# Mutating a minibinder against a bacterial CdiA-CT RNase A domain protein

The target was a CdiA-CT RNase A domain-containing protein from Eubacteriales.

Target sequence: MTFEQYKKRKEAIAGWYDTYVNETYTKLSRFGHLMEYHLNKSDRYLMGRCKRIHKNTSSFVGTPEDVMALIRGCLLENREELIEYLANEEDTEPWELVGVIHGNITGKVITTSPEHDWKQGALPCSEYLISIKKDPHAANHFVITSAYPFF

Starting binder: MLRRLRRMSKERLRRFLNFKMNKFISDGEVSKEEKEYLSKLLEEDQEKFIEEFYEVLKRIEGVK

Every structure and binding effect described here was predicted, and nothing was measured.

## Candidate 1: R15Q

In the binder's second helix, R15 packed against target V98 and formed a salt bridge with target E127. Changing it to glutamine made the design rank worse than the starting binder, which remained the incumbent. No reliable binding pose emerged. Glutamine probably gave up the charge pairing without offering better nonpolar packing.

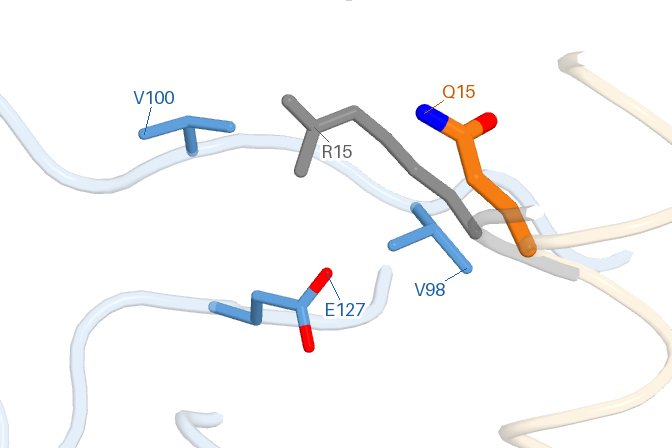
R15Q beside target V98, V100 and E127, with the old side chain in gray, the new one in orange and target residues in blue. These views use one predicted model apiece and draw its polar contacts as dashes; the text goes by what most predictions agree on, which may be fewer bonds.

## Candidate 2: R15I

The same arginine, which spanned target V98 and E127, next became isoleucine. This candidate ranked better and became the incumbent. I15 packed against both target residues, while binder F19 lost contact with V98. A branched hydrocarbon suits a valine neighbor, and that fit apparently outweighed the lost salt bridge.

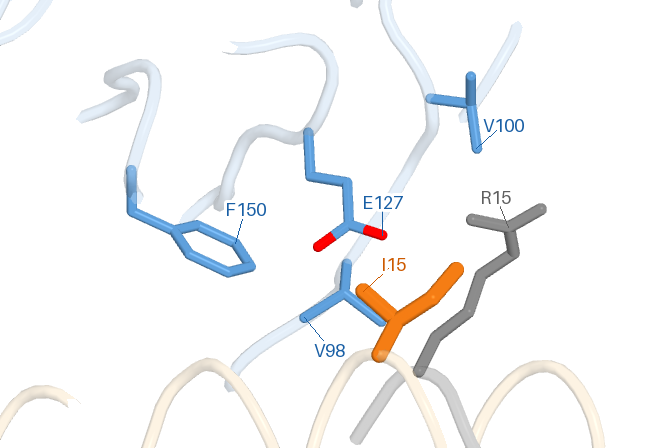
R15I with target V98, V100, E127 and F150.

## Candidate 3: K23Q

Farther along helix 2, K23 had no lasting contact with the target. With glutamine there, the design ranked far worse, and the incumbent stayed. The binder could not be placed with confidence, a result the contacts did not explain.

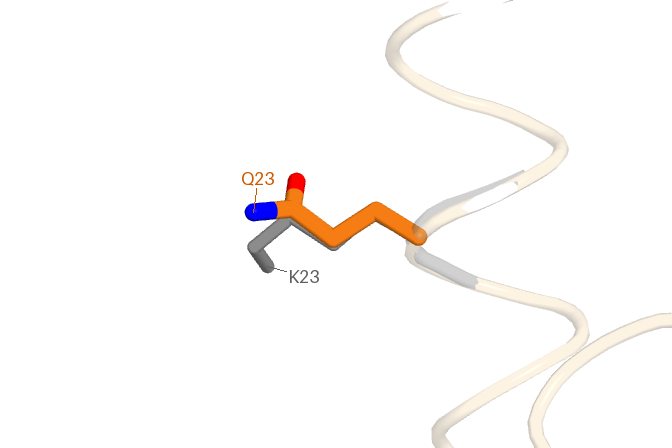
K23Q overlaid on the earlier design's pose, with no target residue near enough to draw.

## Candidate 4: R4F

In helix 1, R4 formed a salt bridge with target D91, hydrogen-bonded to the backbone of E93 and P94, and lay against W95. The phenylalanine variant ranked far worse and was dropped. Its pose was uncertain. An aromatic ring might pack on tryptophan, but it cannot replace arginine's charge or hydrogen bonds, which likely anchored this helix.

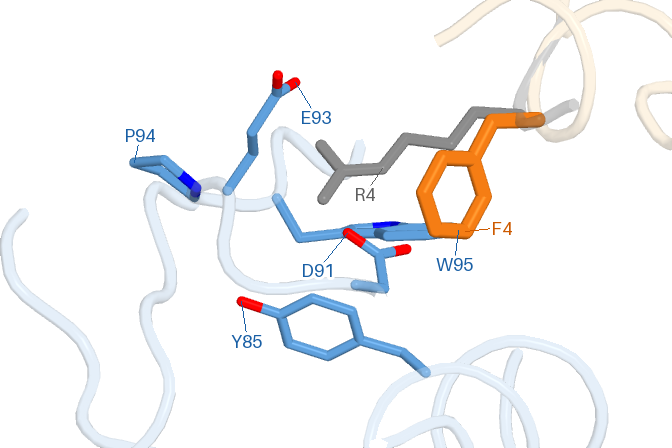
R4F overlaid on the earlier pose, with target Y85, D91, E93, P94 and W95.

## Candidate 5: M1E, I15R and K32A

Three binder residues changed together: M1, which had no stable target contact; I15, which sat against target V98 and E127; and K32 in helix 3, which paired with target E115. The combination ranked far worse than the incumbent and was discarded. It yielded no dependable pose. Undoing R15I and removing a salt bridge may both have hurt, but their effects could not be separated from that of M1E.

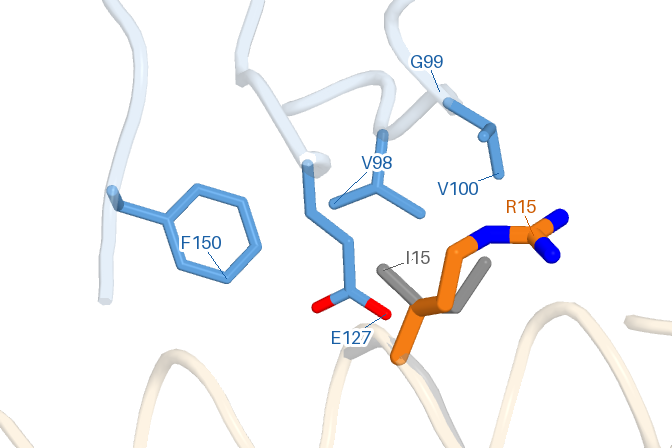
I15R overlaid on the earlier pose, with target V98, G99, V100, E127 and F150.

## Candidate 6: R12S and F19Y

In helix 2, R12 hydrogen-bonded to target N78 and formed a salt bridge with E81, while F19 rested on target E96, L129 and F150. Serine and tyrosine in their places ranked worse, leaving the incumbent unchanged. The binder adopted a different pose, with S12 against target L97 and V98 and hydrogen-bonded to the V98 backbone, and Y19 against target E127. Losing arginine's reach or adding a hydroxyl near a hydrophobic patch could have caused the shift.

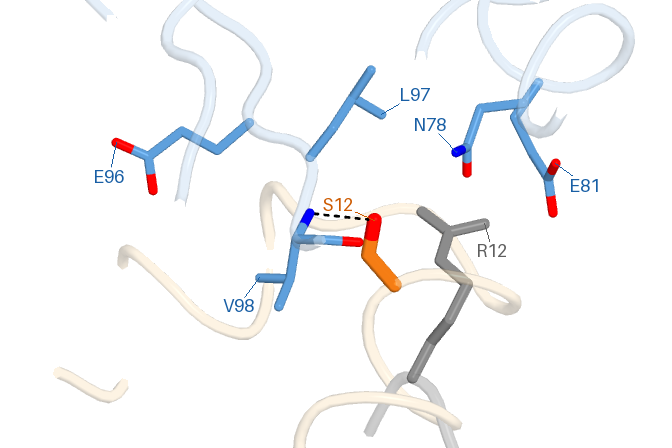
R12S with target N78, E81, E96, L97 and V98.

## Candidate 7: F16Y and F19I

Two phenylalanines on helix 2 were replaced: F16, which touched target V98, and F19, which touched target E96, L129 and F150. The pair ranked far better and took over as incumbent.

Y16 kept the V98 contact, and both packed against and hydrogen-bonded to target E96. I19 nestled among target V98, Y128, L129 and F150. Elsewhere, binder K20 gained packing on E96 and binder D27 formed a salt bridge with target K55, although binder E61 came close to the like-charged E96. Plausibly the hydroxyl satisfied the target's carboxylate while the smaller isoleucine fitted the hydrophobic patch more snugly. Neither mutation was tested alone.

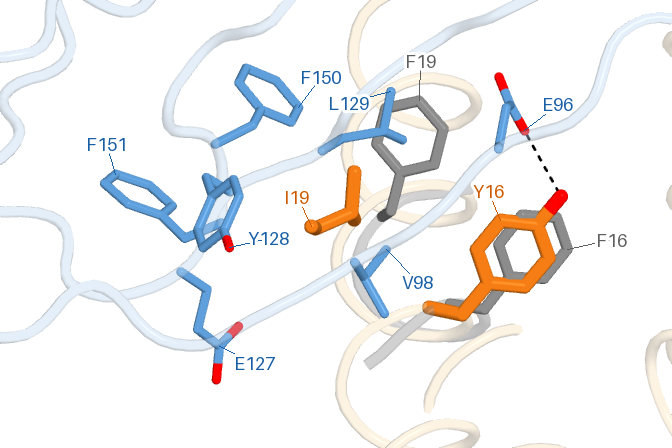
F16Y and F19I with target E96, V98, E127, Y128, L129, F150 and F151.

## Candidate 8: N22L

N22, in helix 2, lay against target F151 and hydrogen-bonded to its backbone. Leucine at this position ranked far worse and was not kept. The pose changed, bringing L22 against target F3. Leucine's side chain cannot form hydrogen bonds, so asparagine's link to the backbone had probably helped position the helix.

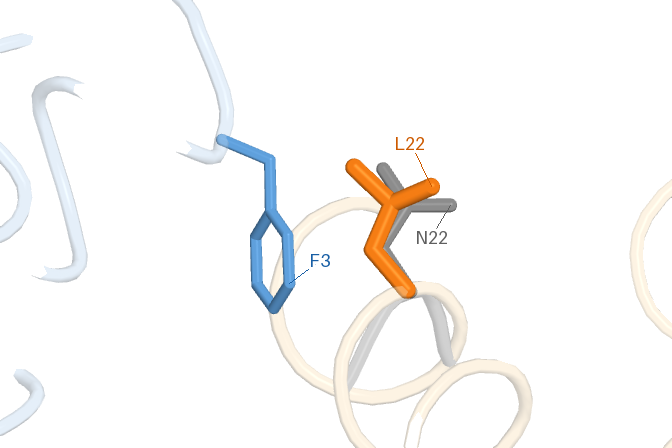
N22L with target F3, the old binder overlaid on the new pose.

## Candidate 9: I15R, I19Y and D27E

These mutations all fell in helix 2. I15 had packed on target V98 and E127, I19 had occupied the patch of V98, Y128, L129 and F150, and D27 had paired with target K55. Together they ranked far worse, and the incumbent held.

R15 regained its salt bridge to E127, and Y19 hydrogen-bonded to target E96 and Y148 while packing on E96, V98, L129 and F150. However, E27 only grazed K55, binder Y16 stopped packing on E96 and V98, and binder K20 stopped packing on E96. The bulkier side chains may have displaced their neighbors, showing that new polar bonds need not improve an interface.

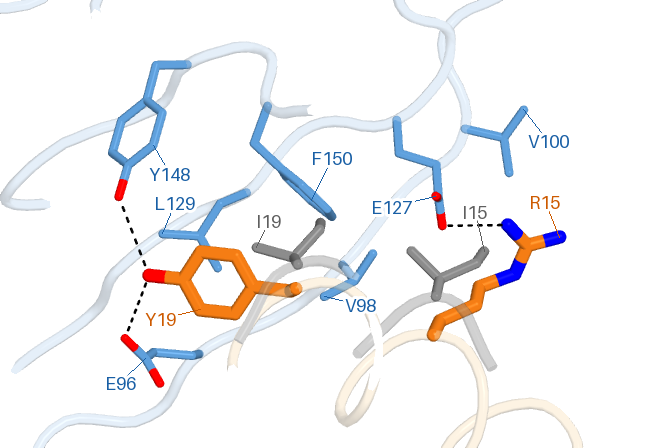
I15R and I19Y with target E96, V98, V100, E127, L129, Y148 and F150.

## Candidate 10: I15Q

Binder I15, still against target V98 and E127, became glutamine. The result ranked far worse and was set aside. No convincing pose was found. As in the first candidate, a neutral amide seemed to supply neither isoleucine's hydrophobic fit nor arginine's charge.

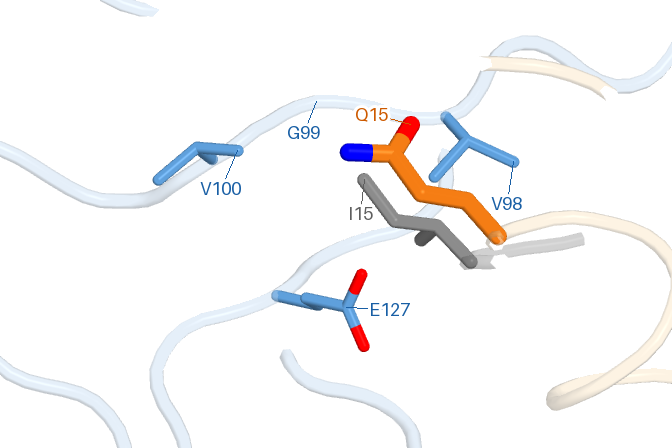
I15Q with target V98, G99, V100 and E127.

## Candidate 11: K20V

K20, in helix 2, both packed against target E96 and formed a salt bridge with it. Swapping in valine gave a candidate that ranked far worse, so lysine stayed. The binder's placement became uncertain. Valine is short, uncharged and less favorable in helices, and any of these traits could have mattered.

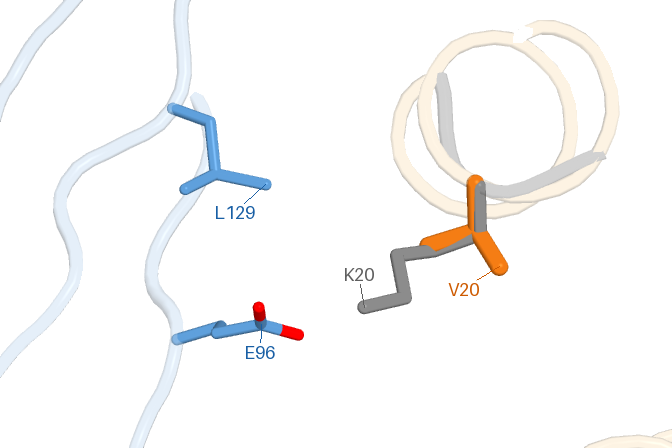
K20V overlaid on the earlier pose, with target E96 and L129.

## Candidate 12: R4H, Y16E and I19V

Binder R4 had held target Y85, D91, P94 and W95; Y16 had engaged target E96 and V98; and I19 had filled the patch around target L129 and F150. Against the incumbent, the triple mutant ranked far worse and was rejected. It lacked a trustworthy pose. Histidine is shorter than arginine and mostly neutral, glutamate could repel E96, and valine fills less space, so each mutation was a possible cause.

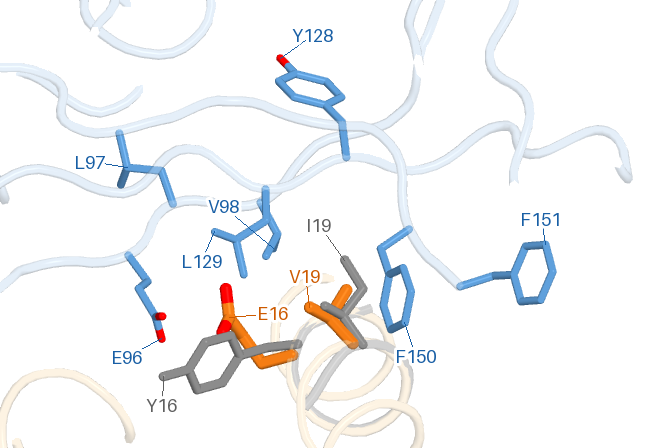
Y16E and I19V overlaid on the earlier pose, with target E96, L97, V98, Y128, L129, F150 and F151.

## Candidate 13: R12Y and Y16E

In the incumbent, R12 only brushed target E77, N78 and V98, whereas Y16 packed on E96 and V98 and hydrogen-bonded to E96. Mutating both made the design rank far worse, and neither change was retained. Again the pose was unresolved. An acid facing target E96 was a likely liability, though R12Y also removed a positive charge near an acidic surface.

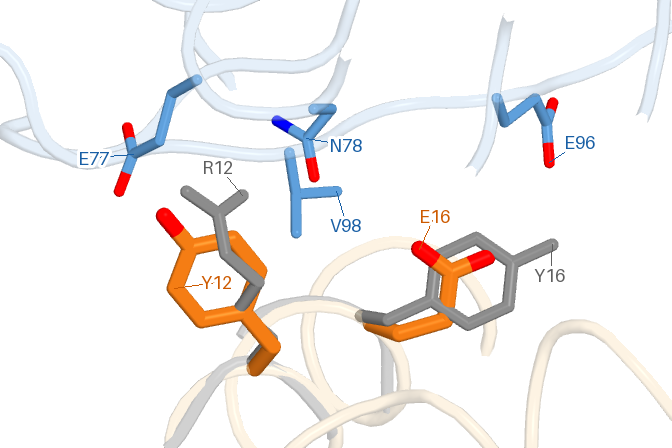
R12Y and Y16E overlaid on the earlier pose, with target E77, N78, E96 and V98.

## Candidate 14: N18Q

N18, in helix 2, made only glancing contact with target E127 and F151. Lengthened by one carbon to glutamine, it gave a design that ranked far worse and did not displace the incumbent. No clear pose was obtained. Such light contacts did not account for so large an effect.

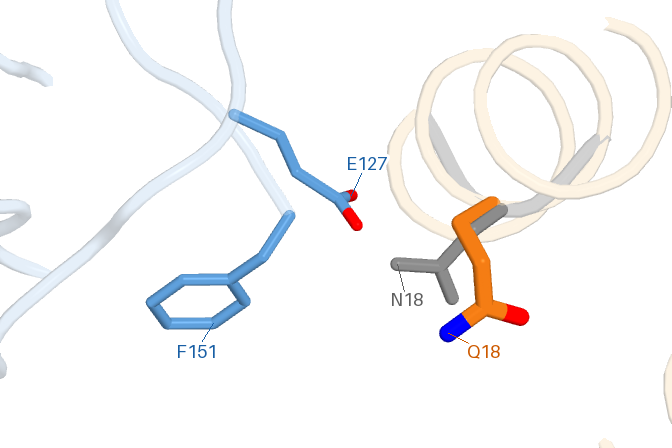
N18Q overlaid on the earlier pose, with target E127 and F151.

## Candidate 15: R3E, S9N and K23Q

In helix 1, R3 skimmed target N88; S9, in the following loop, had no persistent target contact; and K23 now rested on target F150. This set ranked better, and all three mutations entered the incumbent.

E3 and N9 made no lasting target contacts, Q23 lightly touched target N56 and F150, and binder N22 gained packing on F150. That packing may have helped, but no single mutation could be credited. K23Q alone had ranked far worse in an earlier design, so its effect may have depended on the surrounding sequence.

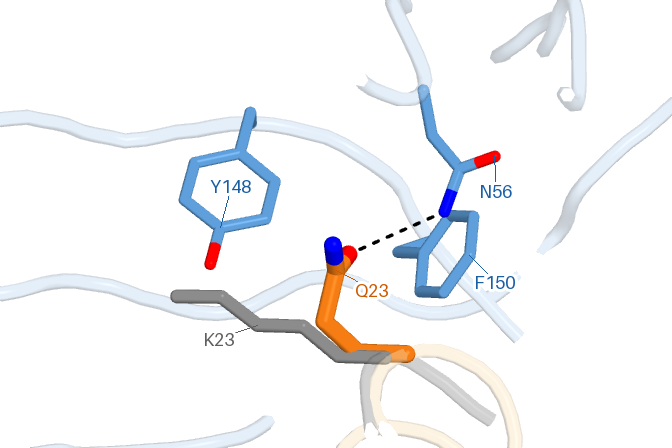
K23Q with target N56, Y148 and F150.

## Candidate 16: E29K

E29, in the loop after helix 2, formed no regular contact with the target. Reversing its charge produced a candidate that ranked better and became the incumbent. K29 had no regular target contact either, so direct interactions did not explain the gain. A longer-range electrostatic effect was one possibility.

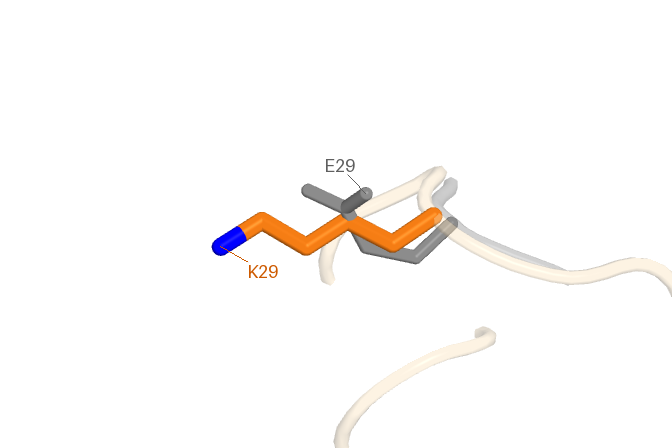
E29K, with no target residue near enough to draw.

## The final design

The best design carried R3E, S9N, R15I, F16Y, F19I, K23Q and E29K. It ranked far better than the starting binder, and its interface was predicted with confidence.

Final binder: MLERLRRMNKERLRIYLNIKMNQFISDGKVSKEEKEYLSKLLEEDQEKFIEEFYEVLKRIEGVK

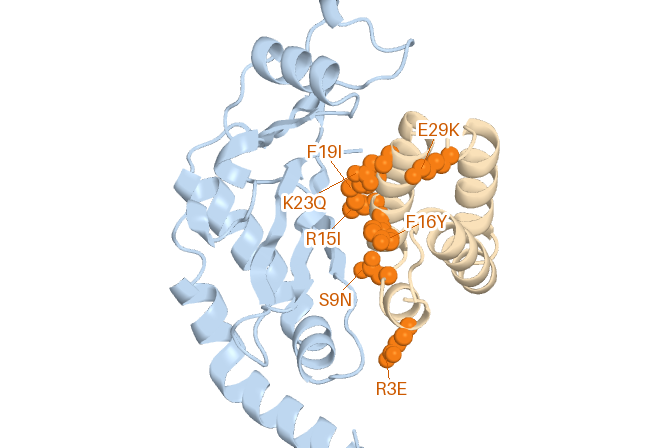
The final complex, with the target in pale blue, the binder in pale orange and side chains that differ from the start as orange spheres.

## What this target wants from a binder

The predictions favor a helix laid across the target's strands, with compact hydrophobic side chains at its center: binder I15 against target V98 and E127, and binder I19 against target Y128, L129, F150 and F151. Beside them, they favor a hydrogen-bonding aromatic at binder position 16 and a lysine at 20, both engaging target E96. The evidence for Y16 and I19 came from the pair together.

Around this core, the modelled interface uses polar anchors. Binder R4 grips target D91, the P94 backbone and W95, and binder N22 bonds to the backbone of target F151; single nonpolar replacements of either ranked far worse. Less directly tested are the salt bridges from binder R7, R12, D27 and K32 to target E84, E81, K55 and E115, respectively, and the hydrogen bonds from binder Q23 and S26 to target Y148 and N56.

The predictions disfavor glutamine at binder positions 15 and 18 and valine at 20. Glutamate at 16 and tyrosine at 19 also appeared only in candidates that ranked worse, though always alongside other mutations.